# Designing a minibinder against a mannose-6-phosphate isomerase domain protein

The target is a bacterial mannose-6-phosphate isomerase type II C-terminal domain-containing protein.

Target sequence: MEKEMEKDVRPWGNFVVLGSFISSDGTQVVIKKITVNPGARLSLQSHQKRAENWVRVAGRGLAEVDGREVILKEGQSVFVPVGIKHRLTNTSSKEELVIIEVATGDFDESDIERFADDYGRLD

Starting binder: SNYNLDKFKEASKVIKQIMKEYGLSKEVFKLILEILKEPALKDTDDEEARKEFEEAMEKVMKQ

Predicted complex (target, then binder):
Amino acid sequence: MEKEMEKDVRPWGNFVVLGSFISSDGTQVVIKKITVNPGARLSLQSHQKRAENWVRVAGRGLAEVDGREVILKEGQSVFVPVGIKHRLTNTSSKEELVIIEVATGDFDESDIERFADDYGRLD
Amino acid sequence: SNYNLDKFKEASKVIKQIMKEYGLSKEVFKLILEILKEPALKDTDDEEARKEFEEAMEKVMKQ
């Protein structure tokens, strides 16, 4: 029986860090499973030192990247460049949205600027 | 180097468990592994490193 990984609980859902490593050029790679509650969305945010790739693994959702909306489709990834505003939205009122995120760069959870947030976290 | 390959193998196993949990296709699993592999190999001419990553990917994809 494998150990259960710790969840990092947020108002919109949770994430679990599945692993991390340093690539050959010194870039950090962090892999997360992100679960978004029915009808919820993350803050509209940007990161100064990392890029992200999103792959949908369950549910239905929408990605906002640089002011454009992208429907999350099976078999496709969505790329978020460093510094670009982005947000994940679960467009189902009934099911969880589950995403695998691969972040690359200089990873720090405090590296976040929020521009809109349903939960009032805009300090 | 061998550190990146070991960590890639570790991550791949965890992702495989997630894929089994959700019943996901081999195509989606491969997409995620390719996304992980790129930063680990970034623009390298190291043919042996590339081959090792590709072999590790094939093994995880098969079972």

All structures and binding effects here are computed, not measured.

## Helix 1 and the middle of helix 2

The first mutant carries S12L, on helix 1 of the binder, where Ser12 makes no lasting contact with the target. Relative to the starting design, S12L is predicted to give an equivalent binder. Leu12 finds no partner either, which probably explains the result, although elsewhere the binder's Phe8 meets target Phe21 and its Leu31 meets target Ser77. The starting design remains the template, meaning the best design so far, on which each new mutant is built.

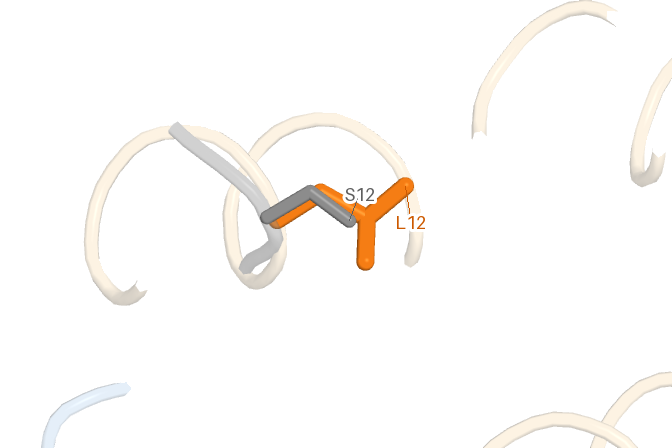
S12L, with the old side chain gray and the new one orange; target residues, blue in close-ups, are too distant to be drawn here. In every panel, a dashed line is a polar contact in that particular model; a bond that most other predictions lack is treated as absent in the text.

Next is Y3D+V14E+E21D+L31Q. The binder's Tyr3 and Glu21 graze target Ile22 and Lys33, respectively, while Val14 rests on target Leu18 and Leu31 covers target Val55, Gly75 and Gln76. Predicted affinity for this mutant: severely compromised. Glu14 keeps target Leu18 and adds a salt bridge to target Lys3, but neither aspartate holds a contact, and Gln31 trades its packing for a hydrogen bond to the backbone of target Gly75. Losing nonpolar surface may be the cost, though no single swap can be blamed.

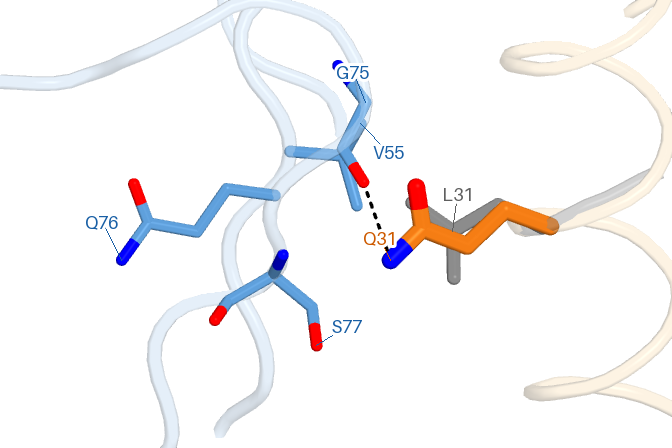
L31Q beside target Val55, Gly75, Gln76 and Ser77.

I35V shortens a helix 2 side chain that sits against target Asn53 and Val102. When it comes to this swap, modelled binding gets much worse. Val35 still touches both residues, so the contacts alone don't explain the drop. Valine is one carbon smaller than isoleucine, and it may fill a snug site less completely.

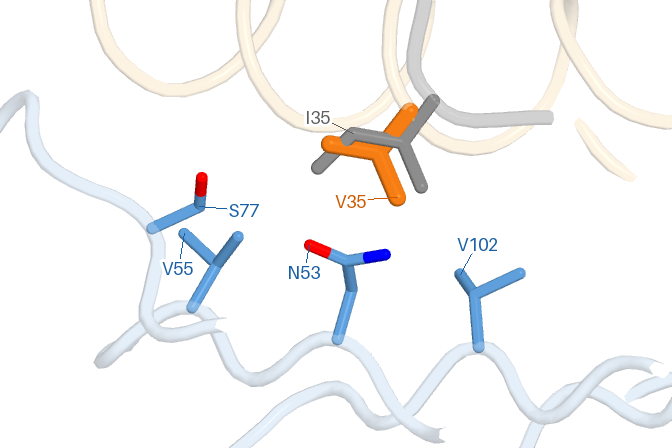
I35V with target Asn53, Val55, Ser77 and Val102.

One position along, L36I replaces a leucine that lies on target Ile31 and Val102. Bottom line on L36I: improved binding is predicted, and the swap joins the template. Ile36 keeps both partners and also reaches target Phe21, while the binder's Tyr22 picks up target Val57. Leucine and isoleucine are the same size but branch at different carbons, so the gain probably comes from a shape that better suits this hydrophobic patch.

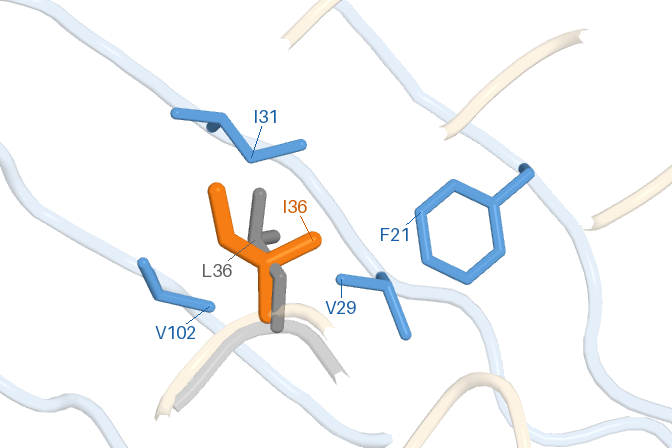
L36I among target Phe21, Val29, Ile31 and Val102.

## Both helices against the target's strands

Y22I+I32V+I35T+A40D alters both helices. Tyr22 lies over target Val57, Ala58 and Val98, Ile32 over target Val55 and Ile100, Ile35 over target Asn53 and Val102, and Ala40 against target Phe21. Relative to the template, these swaps make a far poorer predicted binder. The mutant cannot be placed reliably on the target, so there are no new contacts to read. Shrinking three side chains, one to a polar threonine, while setting a charge beside an aromatic ring plausibly removes too much hydrophobic fit.

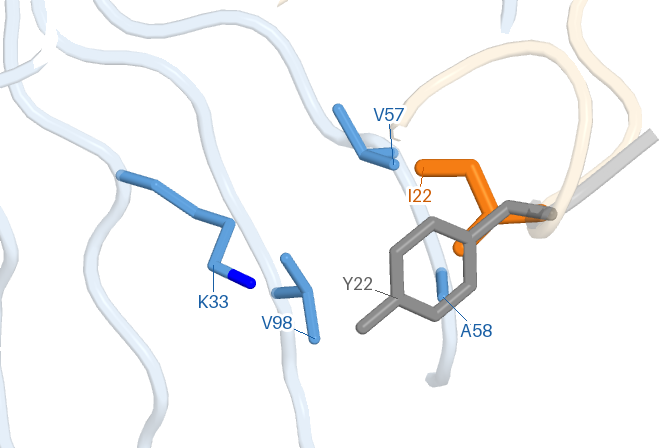
Y22I, with the mutant laid onto the template's pose, near target Lys33, Val57, Ala58 and Val98.

I18E puts an acid on helix 1, where the binder's Ile18 touches target Leu18 and Lys33. Predicted affinity for I18E: improved, so it is carried forward with L36I. Glu18 retains both neighbours, reaches target Met5 and forms a salt bridge with target Lys33. The binder's Tyr3, Ile15 and Met19 gain contact with target Phe21, Ile31 and Val57, respectively, while its Leu24 leaves that valine. Glutamate can pack with its carbon stem while pairing its tip with lysine, but the benefit may owe as much to the surrounding adjustments as to the charge.

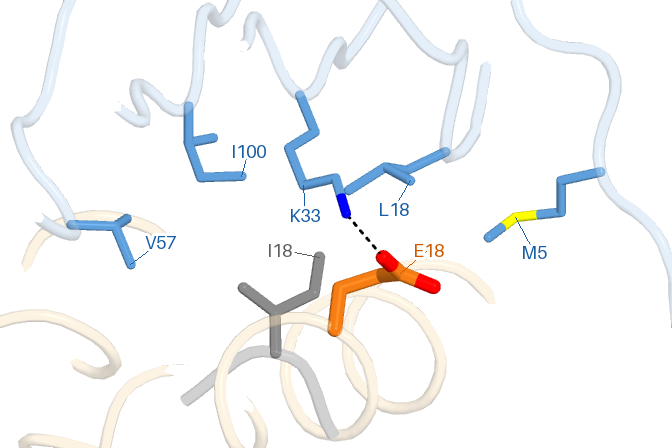
I18E with target Met5, Leu18, Lys33, Val57 and Ile100.

## Helix 2 and its flanking loops

In E18F+S25G+P39F+K42R, Glu18 starts out paired with target Lys33, and Ser25 hydrogen-bonds to target Glu74. Pro39 touches target Val29 and Thr104, with a backbone hydrogen bond to target Ser23. Lys42 has a backbone hydrogen bond to target Ser24 and a salt bridge to target Asp25. With this set, computed binding gets much worse.

Phe18 merely leans on target Lys33, and Gly25 has no steady partner. Phe39 loses the hydrogen bond but spreads onto target Val102 and Ala103, while Arg42 keeps the lysine's interactions and adds a hydrogen bond to target Thr27. Lost polar contacts or crowding by the new rings could outweigh those additions, but this mutant cannot separate the causes.

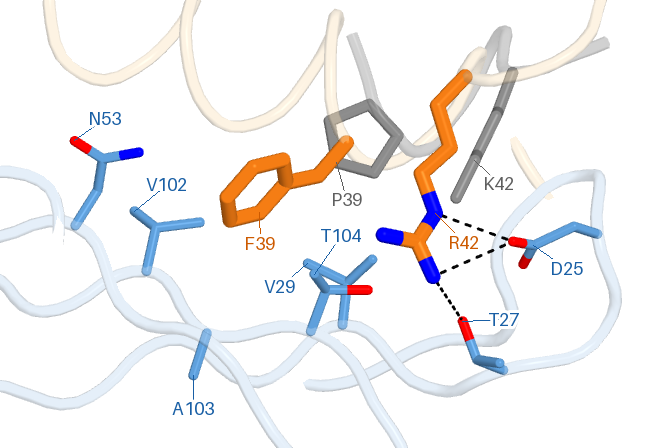
P39F+K42R with target Asp25, Thr27, Val29, Asn53, Val102, Ala103 and Thr104.

K16H+E27R+P39A+D43N also replaces Pro39, with its contacts to target Ser23, Val29 and Thr104. Of the other binder residues, Lys16 has no regular partner, Glu27 lies near target Glu74, and Asp43 lies near target Asp25. The bottom line is improved predicted binding, and all four swaps enter the template.

Arg27 settles against target Gly75, and Asn43 hydrogen-bonds to target Asp25, which loses its salt bridge to the binder's Lys42. Ala39 keeps only target Val29, while the backbone of neighbouring Ala40 gains hydrogen bonds to target Ser24. His16 stays out of contact. A likely explanation is relief of repulsion, since two binder acids no longer face acidic target loops, though none of the swaps is tested alone.

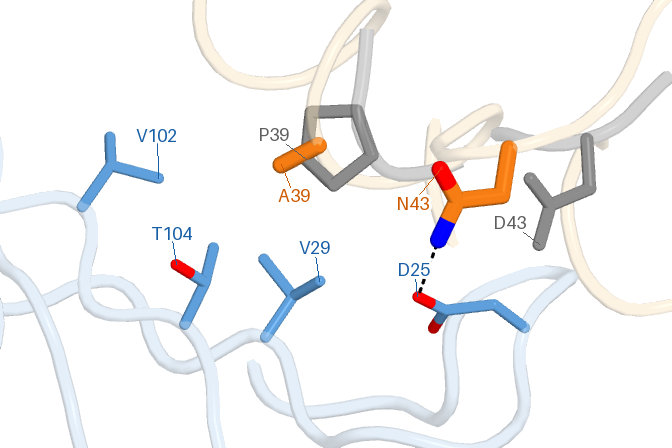
P39A+D43N with target Asp25, Val29, Val102 and Thr104.

I32V, now on its own, trims the binder's isoleucine over target Val55 and Ile100. Relative to the template, it gives an equivalent binder in the prediction and is not kept. Val32 holds both contacts. Elsewhere, the binder's Ile15 gains target Leu18 and its Tyr3 slips off target Phe21 and Ile22. This site seems more forgiving than binder position 35, where the same trim is very costly.

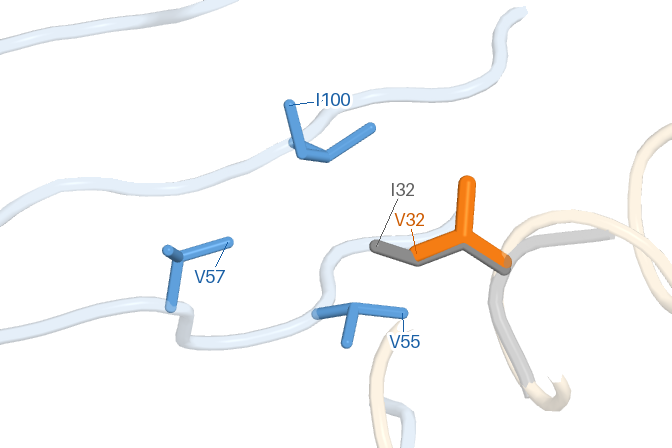
I32V facing target Val55, Val57 and Ile100.

K42Q removes the charge from a binder loop residue that touches target Asp25 and hydrogen-bonds through its backbone to target Ser24. Expected affinity for K42Q: essentially unaltered, so Lys42 stays. Gln42 lacks that backbone bond but both touches and hydrogen-bonds to target Asp25. The lysine has no salt bridge in this template, so the swap probably just exchanges one polar contact for another.

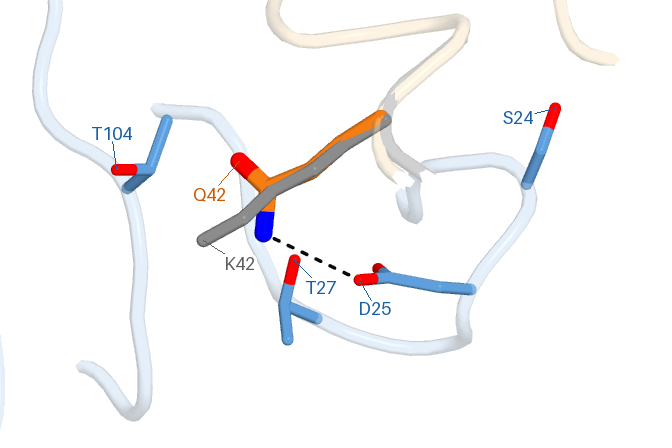
K42Q near target Ser24, Asp25, Thr27 and Thr104.

## Helix 1 and the patch around target Gly75

N4L+I15V+E18S+L31H spans the interface. Asn4 skims the target from Phe21 to Ser24, and Ile15 touches target Ile31. Glu18 engages target Met5, Leu18 and Lys33, while Leu31 covers target Val55, Gly75 and Gln76. When it comes to this combination, predicted binding stays about where it was, and the template is unchanged.

Leu4 now rests on target Phe21, Ser23 and Ser24, while Val15 makes only faint contact and Ser18 retains just target Leu18. His31 keeps target Val55 and hydrogen-bonds to target Ser77. Gains and losses may cancel, but in this company neither the salt bridge to target Lys33 nor the binder's Leu31 appears essential.

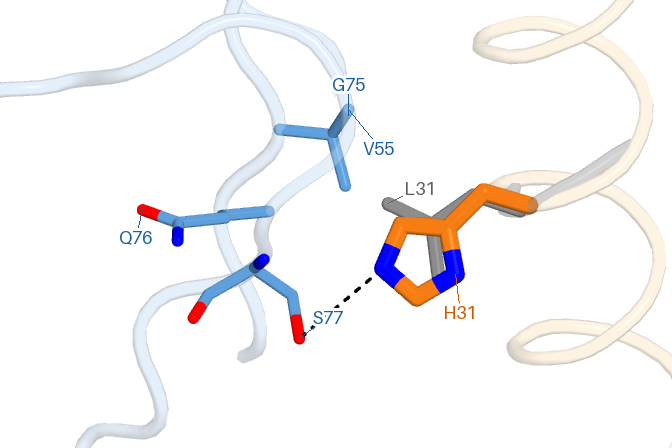
L31H beside target Val55, Gly75, Gln76 and Ser77.

R27I replaces the helix 2 arginine that lies against target Gly75. Bottom line on R27I: modelled binding is about unaffected, and Arg27 is retained. Ile27 hardly reaches that glycine, while the binder's Tyr3 loses its packing and its Asn4 gains a hydrogen bond to the backbone of target Ile22. A positive charge seems unnecessary here, so any benefit from the earlier E27R may lie in removing the acid.

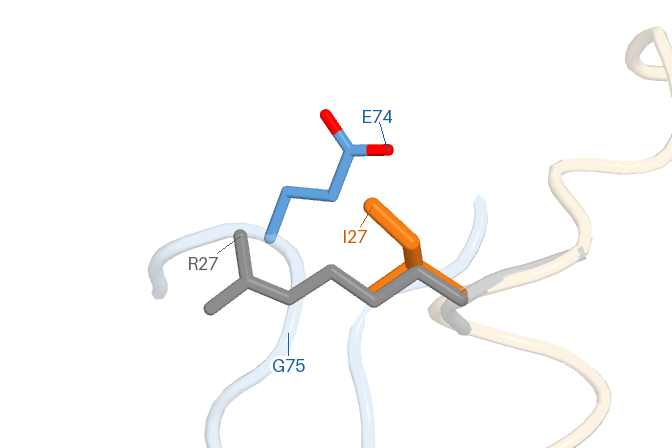
R27I next to target Glu74 and Gly75.

In Y3L+E18H+L31F+I35F, Tyr3 starts against target Phe21 and Ile22, hydrogen-bonded to the latter's backbone. Glu18 pairs with target Lys33, Leu31 covers the patch around target Gly75, and Ile35 meets target Asn53 and Val102. Against the template, this mutant is predicted to be a much poorer binder.

Leu3 loses contact, His18 offers target Lys33 a hydrogen bond in place of the salt bridge, and the binder's Ser25 lets go of target Glu74. Phe31 extends to target Ser77, and Phe35 keeps the isoleucine's partners. Two rings a helical turn apart may be too bulky, particularly given the sensitivity of binder position 35, but the other swaps could contribute.

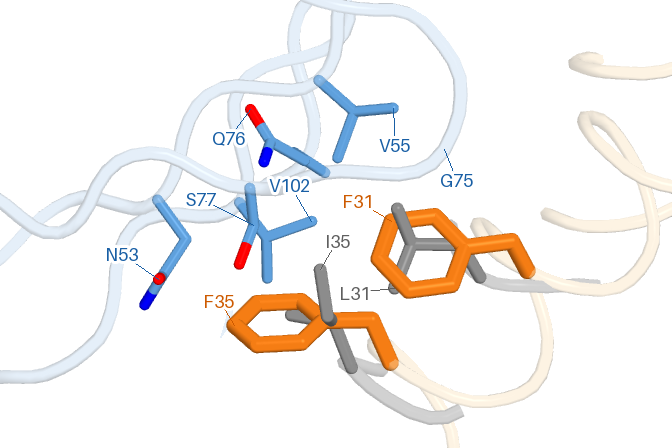
L31F+I35F with target Asn53, Val55, Gly75, Gln76, Ser77 and Val102.

## Around target Val57, Ser24 and Lys33

M19A cuts back the helix 1 methionine that rests on target Val57. Computed affinity for M19A: about unaltered, and the swap is not adopted. Ala19 no longer reaches the target, and the binder's Tyr3 and Ile15 lose packing. Meanwhile its Asn4 gains target Ser23 and Ser24, and its Tyr22 gains target Lys33. The methionine may be dispensable because the binder's Tyr22 also covers target Val57.

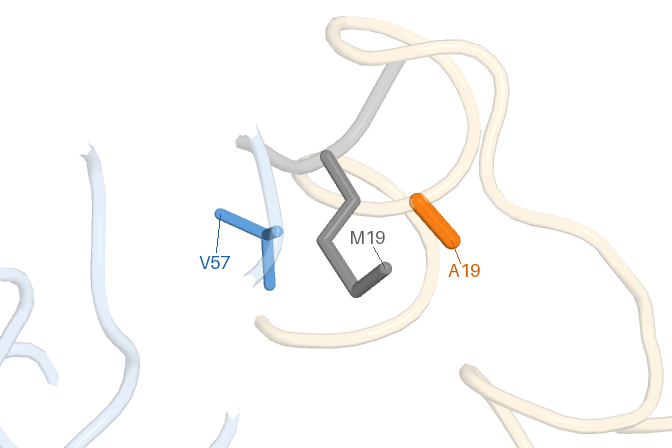
M19A opposite target Val57.

L41F enlarges a residue at the end of helix 2 that only brushes target Ser24. Here, predicted binding gets worse. Phe41 brushes the same serine just as lightly, so the contacts do not account for the loss.

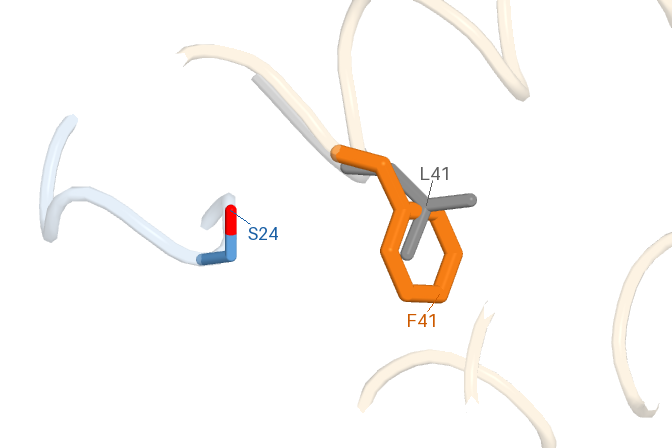
L41F beside target Ser24.

K7Y+E18K+L31M+A39I changes Lys7, which lies on target Phe21, and Glu18, the partner of target Lys33. It also replaces Leu31, over target Val55, Gly75 and Gln76, and Ala39, on target Val29. The bottom line is far poorer predicted binding.

The binder shifts on the target. Tyr7 meets target Ile22, Met31 adds target Ser77 and Ile39 adds target Thr104, while the binder's Tyr3 and Val14 lose their packing. Lys18 still touches target Met5 and Leu18 but has no salt bridge. Repulsion from target Lys33 or extra bulk at binder position 39 could drive the shift, though neither is isolated.

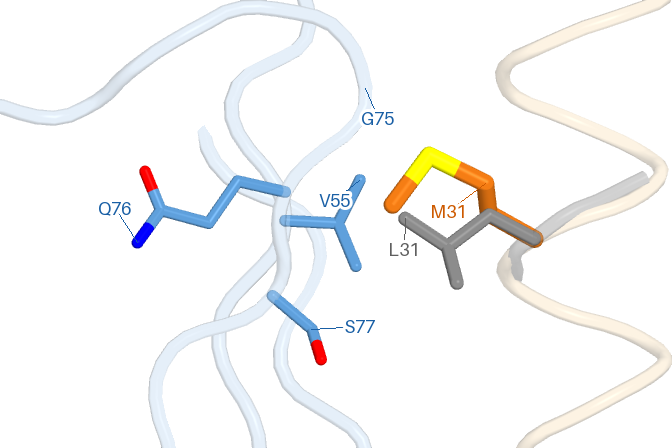
L31M beside target Val55, Gly75, Gln76 and Ser77.

E18L changes only the binder's Glu18, which touches target Met5 and Leu18 and pairs with target Lys33. Relative to the template, it makes an equivalent predicted binder, so Glu18 stays. The new leucine lies against target Lys33 and Ile100. The binder's Leu24 regains target Val57 and its Asn4 bonds to target Ser24, while its Tyr3 and Ile15 lose packing. Hydrophobic contact can apparently stand in for the salt bridge in this template.

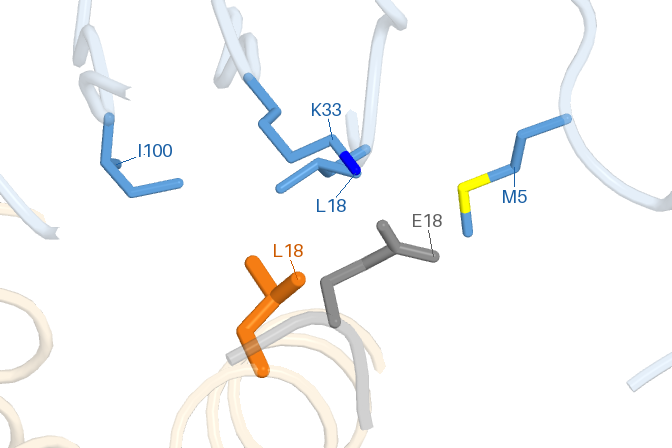
E18L with target Met5, Leu18, Lys33 and Ile100.

## The whole interface

The best design overall carries K16H+I18E+E27R+L36I+P39A+D43N. It is predicted to bind far better than the starting design, and its interface is modelled with confidence.

Final binder: SNYNLDKFKEASKVIHQEMKEYGLSKRVFKLILEIIKEAALKNTDDEEARKEFEEAMEKVMKQ

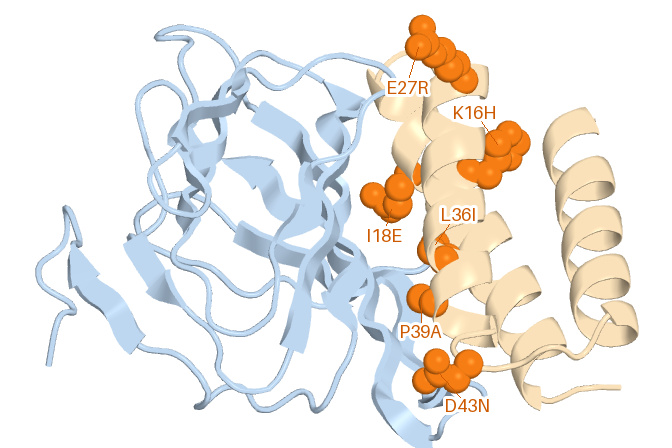
The final complex, with the target pale blue, the binder pale orange and the side chains that differ from the start as orange spheres.

The predictions favor a closely fitted aliphatic face on helix 2, with binder positions 31, 32, 35 and 36 covering the target's Phe21, Ile31, Val55, Ile100 and Val102. Isoleucine is strongly preferred to valine at 35 and preferred to leucine at 36, whereas 32 accepts valine too. On helix 1, Val14 and Tyr22 extend the nonpolar contact, though neither is tested alone, and Met19 can shrink. Binder position 18, beside target Lys33, does about equally well with glutamate or leucine.

Near the target's acidic Glu74 and Asp25, the favored pattern is a neutral or positive residue at binder positions 27 and 42 and a neutral hydrogen-bonding one at 43. A small residue at 39 accompanies backbone hydrogen bonds from the binder's Ala40 to target Ser24.

The predictions argue most directly against valine at binder position 35 and phenylalanine at 41. With less certainty, because those swaps come in groups, they also disfavor acids facing the acidic loops, lysine at 18, bulky residues at 35 or 39, and stripping several hydrophobic contacts at once.